The starting design was a nanobody that sat against its target, the putative glyoxalase superfamily protein PhnB from Pseudonocardiaceae, with all three of its CDR loops involved. Residues are numbered sequentially along each chain, without an antibody numbering scheme.

Target sequence: MIWPCLMYRDAEAARVFLTEVFGFTEKVTVRDGDRIAHAEVAWPEGGGIMYGTVGNHPDYPQQVPGTQWVCVYTKDPDAVHERAVAAKATVMTEPYDAEYGARNVAIADSEGNVWTFGTYQGA

Starting nanobody: EVQLVESGGGLVQAGGSLRLSCAASGFTDKILTMTWYRQAPGKEREWVAAINLLDLTYYADSVKGRFTISRDNSKNTVYLQMNSLKPEDTAVYYCNVYVMLDAVSSANYWGQGTQVTVSS

This is the structural model for those sequences.
């Protein structure tokens, strides 16, 4: 199991987006004032991410916010798309069937990271 | 056909300003990031500034506070406003467009570059 670590400029907005628009389950949120020091969200169909406010560790190389592309397995990409449209999120691709036998949709999060929700589970 | 055309380069005195433009045409795919790079003679190409699909902006430390990246979505044009120019800003400046081809694939396109020369 792999847990990517993402950095956001506005991690509170990201928390709302990840949970309410995409459908992640909030597991851990550790705050330091108005910053999120560390947070974890789980995907109901397995896996999840860790995230926080960019700049929490100034002595480490910093991930550039809004530049990540994440692929998430789901049996129902169309349901994620419906929530994204209802929330007026930026849809990068409409749902479509790929030649390799997967159904995909791509949606930008609150800071422009691209999230692909698809039925392909890997080889 | 995808084309990127940079313009606005030239010779300027230290402390001066220039505005670079990169006009993107022929794109049918979603643009993820538009980026300015630069390359000085004998050096590696380096990242300067970027703007993502939601207008978040990013700057190299060497240009923060002096350079501003912006975008005109109606023209698919990205700009780099360069103020308080220094001789070390002398370089060929390249425009890069990172595009999404489908939900799992992408491509980068590069312009031919525009020369910026800052005299002391």
């Amino acid at each position: 199991m792999i847990w990517p670590c993402l950095m956001y400029r506005d991690a509170e907005a990201a928390r709302v987006f990840l949970t309410e628009v995409f459908g992640f389950t909030e597991k851990v949120t550790v705050r330091d004032g108005d910053r999120i020091a560390h947070a974890e969200v789980a995907w109901p169909e397995g896996g999840g991410i860790m995230y926080g406010t960019v700049g929490n560790h100034p002595d480490y190389p910093q991930q550039v916010p809004g530049t990540q592309w994440v692929c998430v397995y789901t049996k129902d990409p169309d349901a994620v798309h419906e929530r994204a449209v209802a929330a007026k999120a930026t849809v990068m691709t409409e749902p479509y069937d790929a030649e390799y036998g997967a159904r995909n949709v791509a949606i930008a999060d609150s800071e422009g990271n691209v999230w692909t929700f698809g039925t392909y589970q890997g080889a | 056909e995808v084309q990127l055309v940079e313009s606005g380069g030239g010779l300027v005195q230290a402390g001066g300003s220039l505005r670079l433009s990169c006009a993107a045409s022929g794109f049918t795919d979603k643009i993820l990031t538009m980026t300015w790079y630069r390359q000085a003679p004998g050096k590696e190409r380096e990242w300067v500034a970027a703007i993502n699909l939601l207008d978040l902006t990013y700057y190299a430390d060497s240009v923060k506070g002096r350079f501003t990246i912006s975008r005109d979505n109606s023209k698919n044009t990205v700009y780099l406003q360069m103020n308080s120019l220094k001789p070390e800003d002398t370089a060929v400046y390249y425009c890069n467009v990172y595009v999404m081809l489908d939900a799992v694939s992408s491509a980068n396109y590069w312009g031919q570059g525009t020369q910026v020369t800052v005299s002391s």

CDR2 lay along a group of target loops. Its Asn52 hydrogen-bonded to the backbone of the target's Gly66 and Glu111, while Leu53, Leu54, Leu56 and Tyr58 covered a stretch of target including Met92, Gly112, Arg9 and Pro65. From CDR1, Lys30 met the target's Met92 and Leu32 its Trp69. CDR3 rested on the target's strands, with Met100 and Ser106 against the same tryptophan and Ala103 making hydrogen bonds through its backbone.

All the structures and effects described here were predicted by computer and judged at the interface, with nothing measured. Each candidate carried a set of swaps and was compared with the parent sequence, the best design up to that point.

The first candidate had phenylalanine in place of Leu32 and glutamine in place of Tyr58, and predicted binding was about the same. Phe32 left the target's Trp69 for Thr67 and Val114. Gln58 kept only the target's Val64, giving up the tyrosine's contacts with Arg9 and Pro65. New CDR3 contacts with the target's Thr93 and Tyr96 may have offset the losses. The starting design remained the parent sequence.

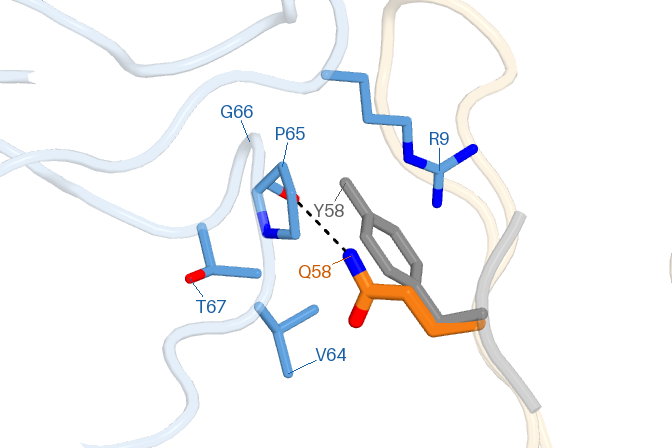
Glutamine in place of Tyr58 near the target's Arg9, Val64 and Pro65, with the old side chain gray, the new one orange and target residues blue. Throughout, dashed lines are the polar contacts of just the one model drawn; the text counts only contacts that most of the models share.

With serine in place of Asn52 and lysine in place of Leu56, the next candidate ranked far lower. The prediction could not place the nanobody reliably, so there were no new contacts to inspect. Serine may have been too short to make the asparagine's hydrogen bonds, and lysine would have brought a positive charge close to the target's Arg9.

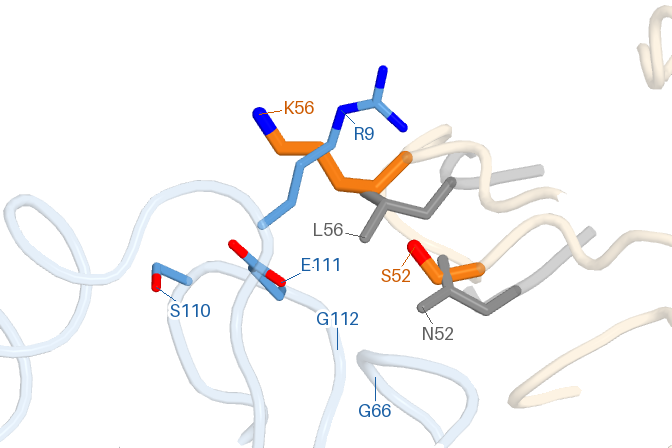
Serine in place of Asn52 and lysine in place of Leu56, with the target's Arg9, Gly66 and Glu111.

Tyrosine in place of Asn52, together with methionine in place of Leu54, was predicted to weaken binding. Met54 touched the same target residues as the leucine had. Tyr52, however, leaned on the target's Thr67 without the hydrogen bonds to Gly66 and Glu111, and the binder's Thr57 lost its bond to the target's Arg9. The ring was probably a poor substitute for a compact amide that could pair with exposed backbone.

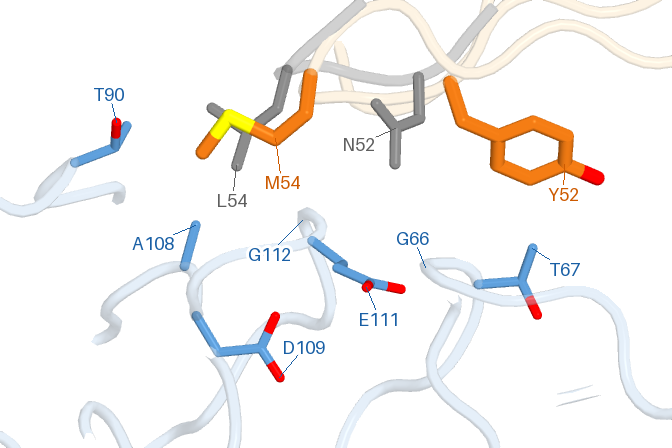
Tyrosine in place of Asn52 and methionine in place of Leu54, near the target's Gly66, Thr67, Glu111 and Gly112.

Next came isoleucine in place of Leu32 and asparagine in place of Tyr58. Predicted affinity was higher. Ile32 held on to the target's Trp69 and reached Val114 as well. Asn58 preserved the contact with the target's Val64 and the hydrogen bond to the Pro65 backbone, and it added a hydrogen bond to Arg9. Its short amide seemed to suit a spacing that the longer glutamine had missed, though either swap could have supplied the gain. This candidate became the parent sequence.

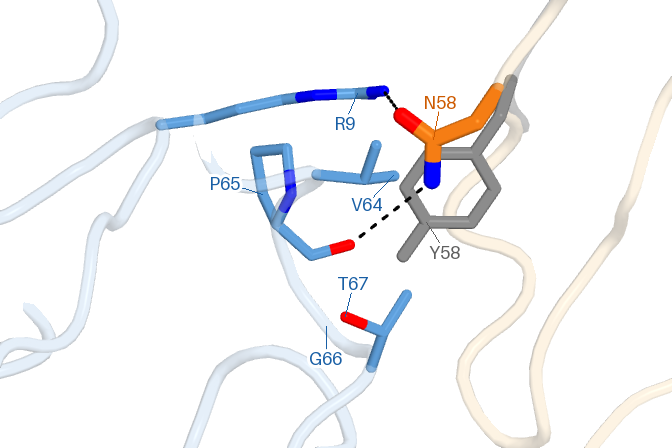
Asparagine in place of Tyr58, beside the target's Arg9, Val64 and Pro65.

Phenylalanine in place of Leu53 and glycine in place of Ser105 made predicted binding much weaker. Phe53 met the same target residues as the leucine (Thr90, Met92, Ala108 and Gly112), and position 105 stayed at the fringe of the interface. Elsewhere, Ile32 came off the target's Trp69 and Asn52 lost its bond to the target's Gly66. The larger ring may have nudged the nanobody out of position, or the glycine may have loosened CDR3.

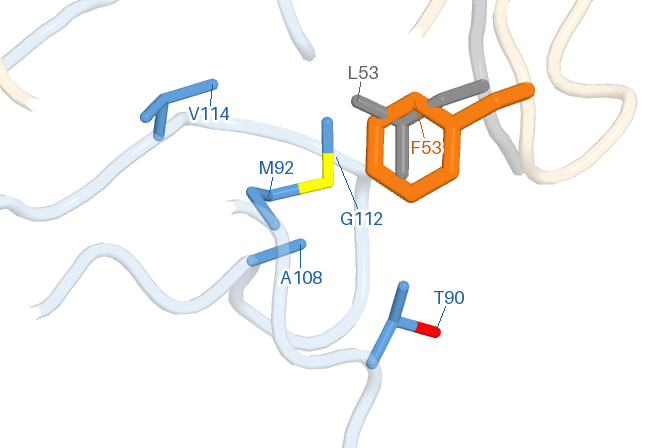
Phenylalanine in place of Leu53, among the target's Thr90, Met92, Ala108 and Gly112.

Another candidate combined glutamine in place of Thr57, tryptophan in place of Met100 and valine in place of Asp102. It ranked far below the parent sequence. Gln57 kept its backbone bond to the target's Arg9, and Val102 only grazed the surface. Trp100 covered the methionine's patch and hydrogen-bonded to the target's Thr93, but Ile32 lost the target's Trp69 and Val114, and Asn52 again let go of Gly66. A bulky residue can make good contacts of its own while prying others apart, which may have happened here.

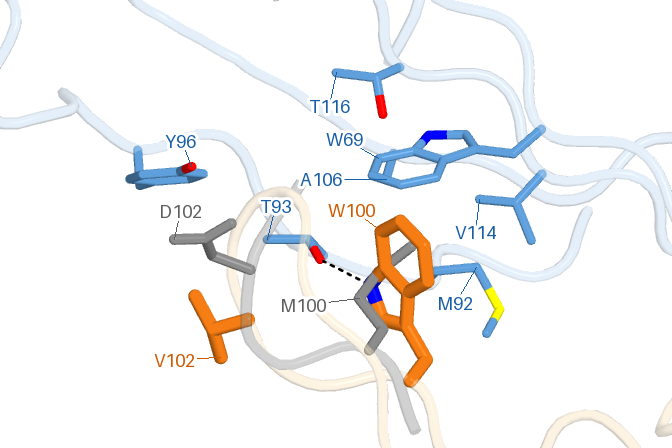
Tryptophan in place of Met100 and valine in place of Asp102, with the target's Trp69, Met92, Thr93 and Val114.

Valine in place of Leu53, leucine in place of Thr57 and arginine in place of Tyr98 were together predicted to boost binding. Val53 touched only the target's Met92, a smaller footprint than the leucine's. Leu57 retained the backbone bond to the target's Arg9, and Arg98 took the tyrosine's place against its Trp69. Relief of crowding at position 53 was one possibility, and an arginine can also interact favorably with an aromatic ring, but the contacts showed no clear cause. All three swaps entered the parent sequence.

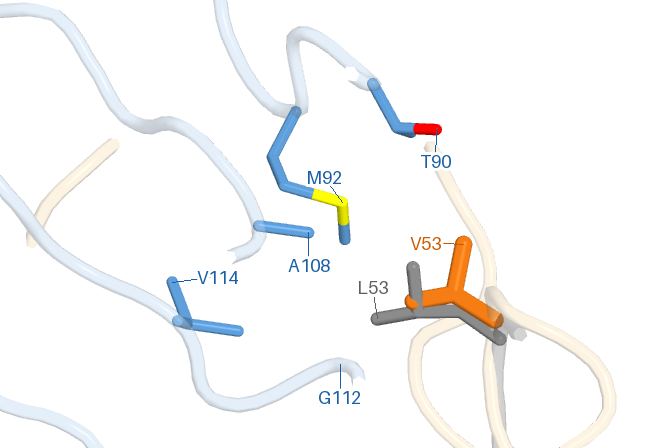
Valine in place of Leu53, near the target's Met92, Ala108 and Gly112.

Putting glycine in place of Leu54 and threonine in place of Leu57 left predicted affinity essentially unchanged. Leu54 had spanned the target's Thr90, Ser110, Glu111 and Gly112, whereas glycine merely brushed the last two. Its neighbors made up ground, with Asn52 and Val53 reaching the target's Gly112 and Leu56 its Glu111. Position 57 bonded to the target's Arg9 as before. A large side chain at 54 appeared dispensable, but the parent sequence stayed as it was.

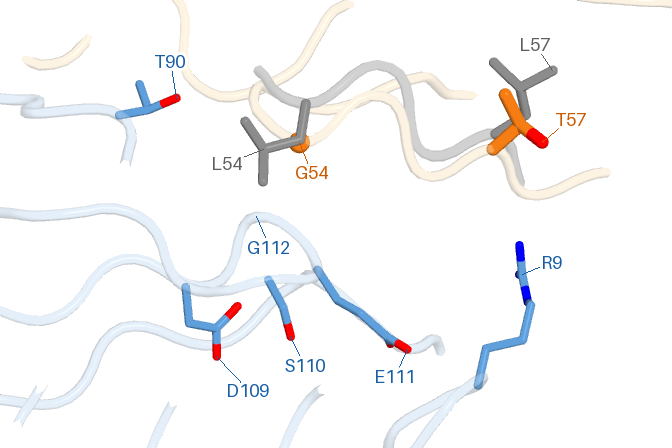
Glycine in place of Leu54 and threonine in place of Leu57, with the target's Arg9, Glu111 and Gly112.

For leucine in place of Ile32 with lysine in place of Leu56, predicted binding was weaker. Leu32 still touched the target's Trp69. Lys56 lay against the target's Glu111 and abandoned Arg9 and Pro65, where the leucine had rested. Being near an opposite charge apparently did not repay the loss of that nonpolar contact, although the swap at 32 may have contributed too.

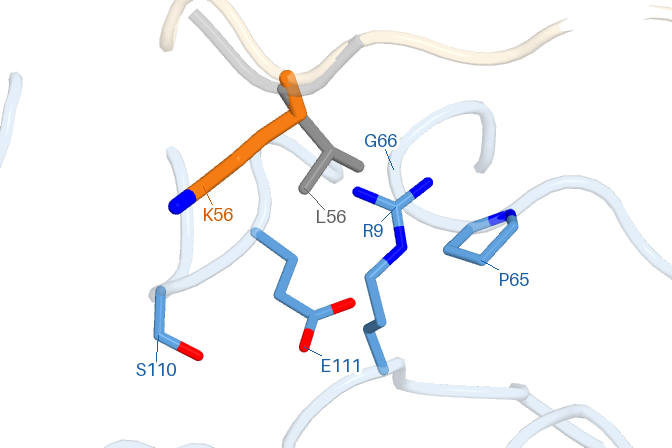
Lysine in place of Leu56, near the target's Arg9, Pro65 and Glu111.

A candidate with arginine in place of Lys30 and isoleucine in place of Leu54 ranked level with the parent sequence. Arg30 met the target's Met92 just as the lysine had. Ile54 kept the target's Glu111 and Gly112 and released Thr90 and Ser110, while Leu56 and Met100 each widened their reach. These conservative swaps seemed to be tolerated, and neither was carried forward.

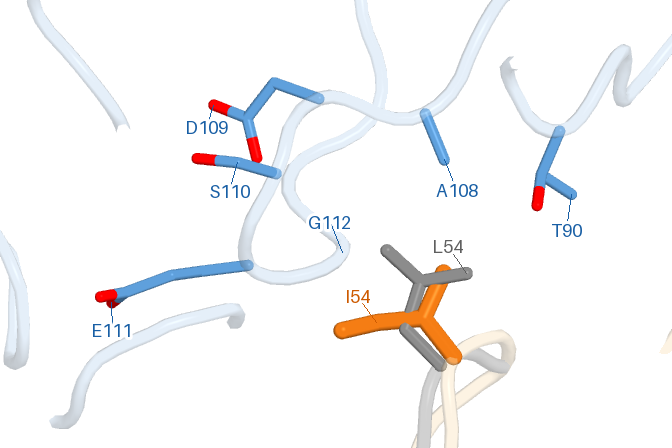
Isoleucine in place of Leu54, beside the target's Ser110, Glu111 and Gly112.

Methionine in place of Ile31, threonine in place of Leu54 and glutamate in place of Met100 were predicted to diminish binding. Position 31 remained marginal, and Thr54 gained a hydrogen bond to the backbone of the target's Gly112. Glu100 bonded to the target's Thr93 but lost Ala106 and Val114. It also put a charge against the target's nonpolar Trp69 and Met92, where the cost of shedding water plausibly outweighed the new bonds.

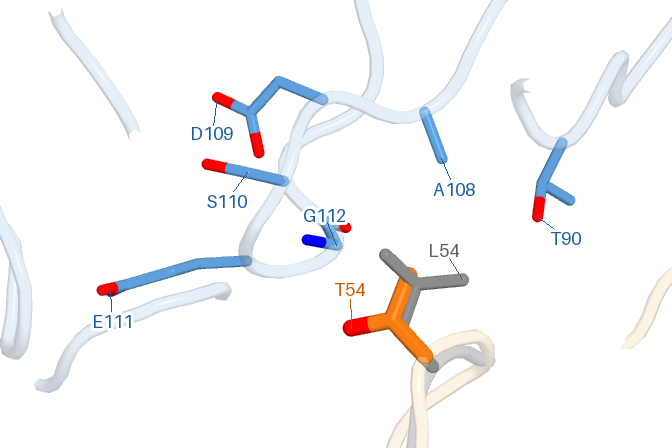
Threonine in place of Leu54, with the target's Thr90, Glu111 and Gly112.

The following candidate took tryptophan in place of Leu57, phenylalanine in place of Met100 and asparagine in place of Asp102, and it ranked lower. Trp57 made the usual backbone bond, and Asn102 stayed peripheral. Phe100 picked up the target's Thr93 at the expense of Val114. CDR2 shifted too: Asn52 bonded to the target's Pro65 instead of Gly66, Val53 left its Met92 and Leu56 left its Arg9. A rigid ring may have fitted position 100 less well than the flexible methionine.

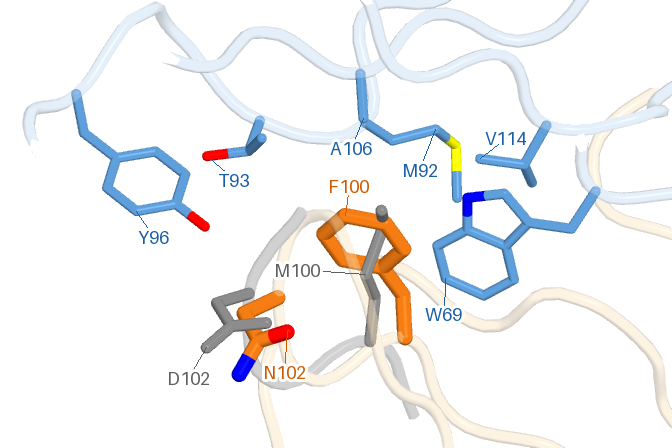
Phenylalanine in place of Met100 and asparagine in place of Asp102, near the target's Trp69, Met92, Thr93 and Val114.

With lysine in place of Asn52, phenylalanine in place of Leu54 and isoleucine in place of Asn58, the ranking fell sharply. No trustworthy arrangement of the complex emerged. The swaps had removed both asparagines that tied CDR2 to the target's backbone and inserted a ring between them, and their effects could not be separated.

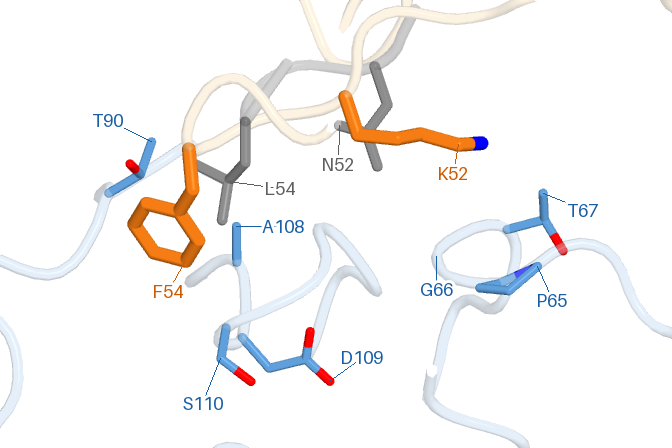
Lysine in place of Asn52 and phenylalanine in place of Leu54, with the target's Gly66, Thr90 and Ser110.

Phenylalanine in place of Leu54 was then joined by asparagine in place of Leu56 and histidine in place of Asp102. This candidate also ranked far lower, and its position on the target was again uncertain. Asn52 and Asn58 were intact this time, so suspicion fell on the shared Phe54, though losing the nonpolar Leu56 could have mattered as well.

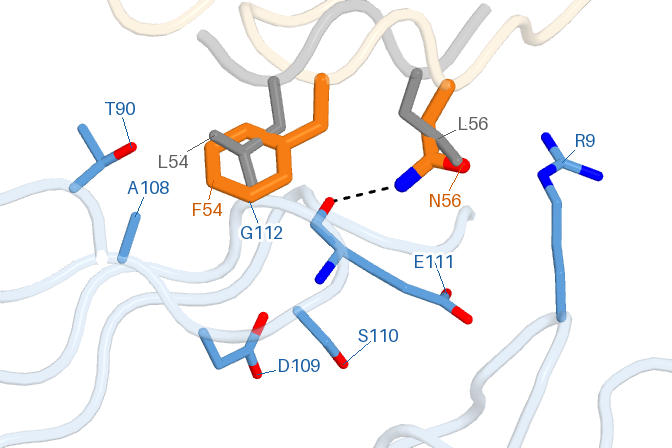
Phenylalanine in place of Leu54 and asparagine in place of Leu56, near the target's Arg9, Ser110 and Glu111.

Predicted affinity for phenylalanine in place of Ile32, methionine in place of Leu54 and methionine in place of Leu56 was lower. As before, Phe32 traded the target's Trp69 for Thr67 and Val114, and now Arg98 lost the tryptophan too. Met54 reached the target's Ala108 instead of Thr90 and Ser110, while Met56 exchanged its Pro65 for Glu111. Thinner coverage of the target's Trp69 and Pro65 may have been the cost.

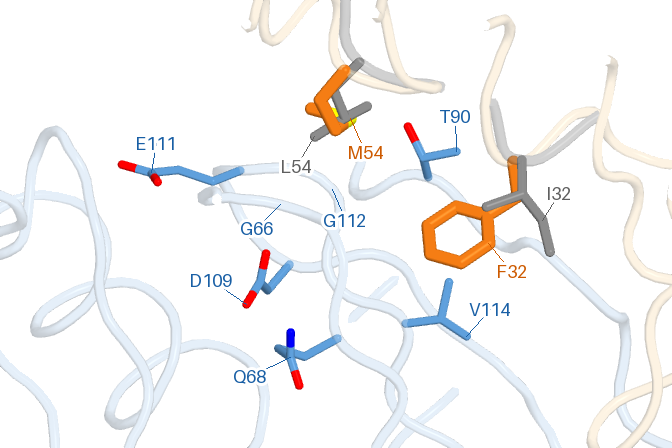
Phenylalanine in place of Ile32 and methionine in place of Leu54, with the target's Glu111, Gly112 and Val114.

Tyrosine in place of Leu54 and leucine in place of Ser106 were predicted to weaken binding greatly. Locally, little looked amiss. Tyr54 kept the leucine's contacts, added the target's Ala108 and hydrogen-bonded to the backbone of its Thr90, and the binder's Leu106 stayed on the target's Trp69. Yet Asn52 lost the target's Gly66 and Arg98 lost its Trp69, suggesting that the added bulk had displaced established contacts.

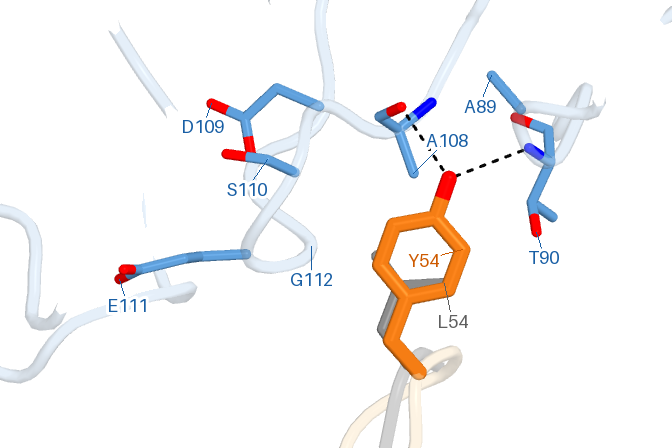
Tyrosine in place of Leu54, among the target's Thr90, Ala108, Ser110 and Glu111.

Leucine in place of Val53, paired with glycine in place of Leu54, gave much weaker predicted binding. Leu53 extended beyond the target's Met92 to Ala108 and Gly112, while Gly54 hardly met the target. Glycine had been tolerated earlier alongside Val53 and Thr57, which hinted that the larger residue at 53 was unwelcome. The contacts alone did not explain so large a drop.

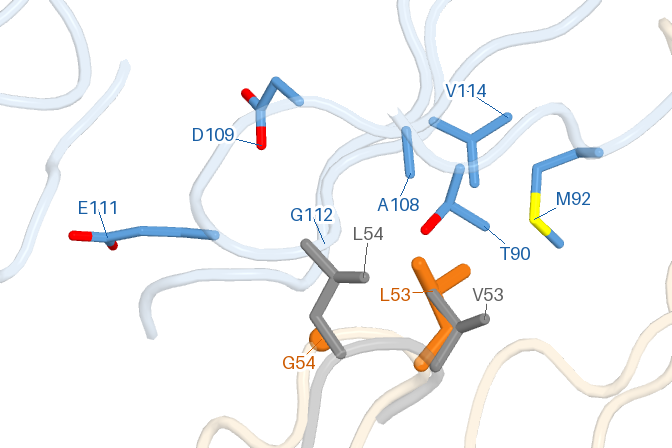
Leucine in place of Val53 and glycine in place of Leu54, near the target's Met92, Ala108 and Gly112.

Asparagine in place of Val53 and alanine in place of Leu54 were predicted to strengthen binding. Asn53 kept the target's Met92, came against Gly112 and hydrogen-bonded to that residue's backbone. Ala54 touched only the target's Glu111. Because glycine has no side chain, its backbone is often accessible to a polar partner, and the small alanine may have let the asparagine approach. Both swaps were kept.

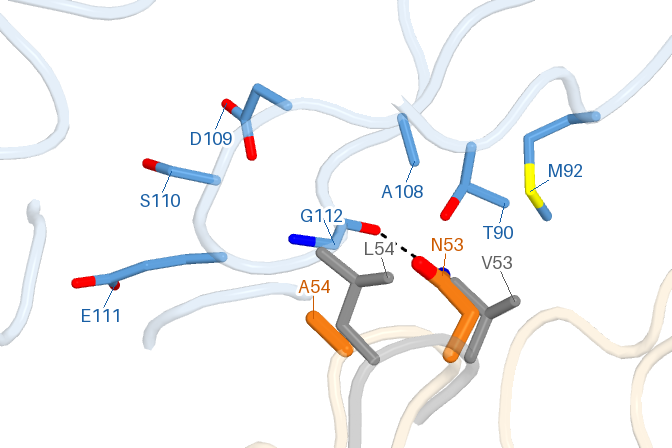
Asparagine in place of Val53 and alanine in place of Leu54, with the target's Met92, Glu111 and Gly112.

That candidate was the best overall, ranking far above the starting design with a confidently predicted interface. It differed from the start by carrying Ile32, Asn53, Ala54, Leu57, Asn58 and Arg98.

Final nanobody: EVQLVESGGGLVQAGGSLRLSCAASGFTDKIITMTWYRQAPGKEREWVAAINNADLLNYADSVKGRFTISRDNSKNTVYLQMNSLKPEDTAVYYCNVRVMLDAVSSANYWGQGTQVTVSS

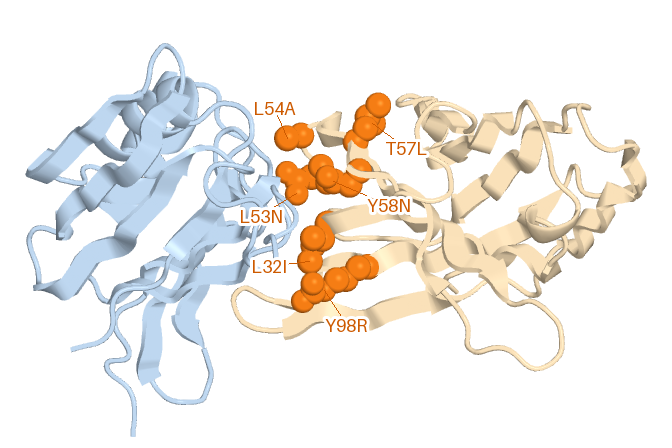
The final complex, with the target pale blue, the binder pale orange and the side chains that differ from the start shown as orange spheres.

Since every candidate combined swaps, the lessons for single positions are inferences. Around the target's loops, the predictions favored short polar side chains able to bond to exposed backbone: Asn52 for Gly66 and Glu111, Asn53 for Gly112, and Asn58 for Pro65 and also Arg9. Among them, they preferred a small or aliphatic residue at binder position 54 and leucine at 56, against the target's Arg9 and Pro65. Position 57 bonded through its own backbone with every side chain tried.

On the strands, the predictions favored keeping the target's Trp69 covered by Ile32, Arg98, Ser106 and a flexible, nonpolar Met100, which also reached the target's Met92 and Val114. Lysine or arginine at binder position 30 served for Met92, and Ala103 held CDR3 to the target's Tyr96 and Thr116 through backbone hydrogen bonds.

The things to avoid were replacing Asn52 or Leu56, placing an aromatic ring at 53, 54 or 100, and putting a negative charge at 100. Every candidate that did one of these ranked lower, even when the new side chain gained contacts. In these predictions, the target wanted compact residues that made well-placed hydrogen bonds and left their neighbors' contacts intact.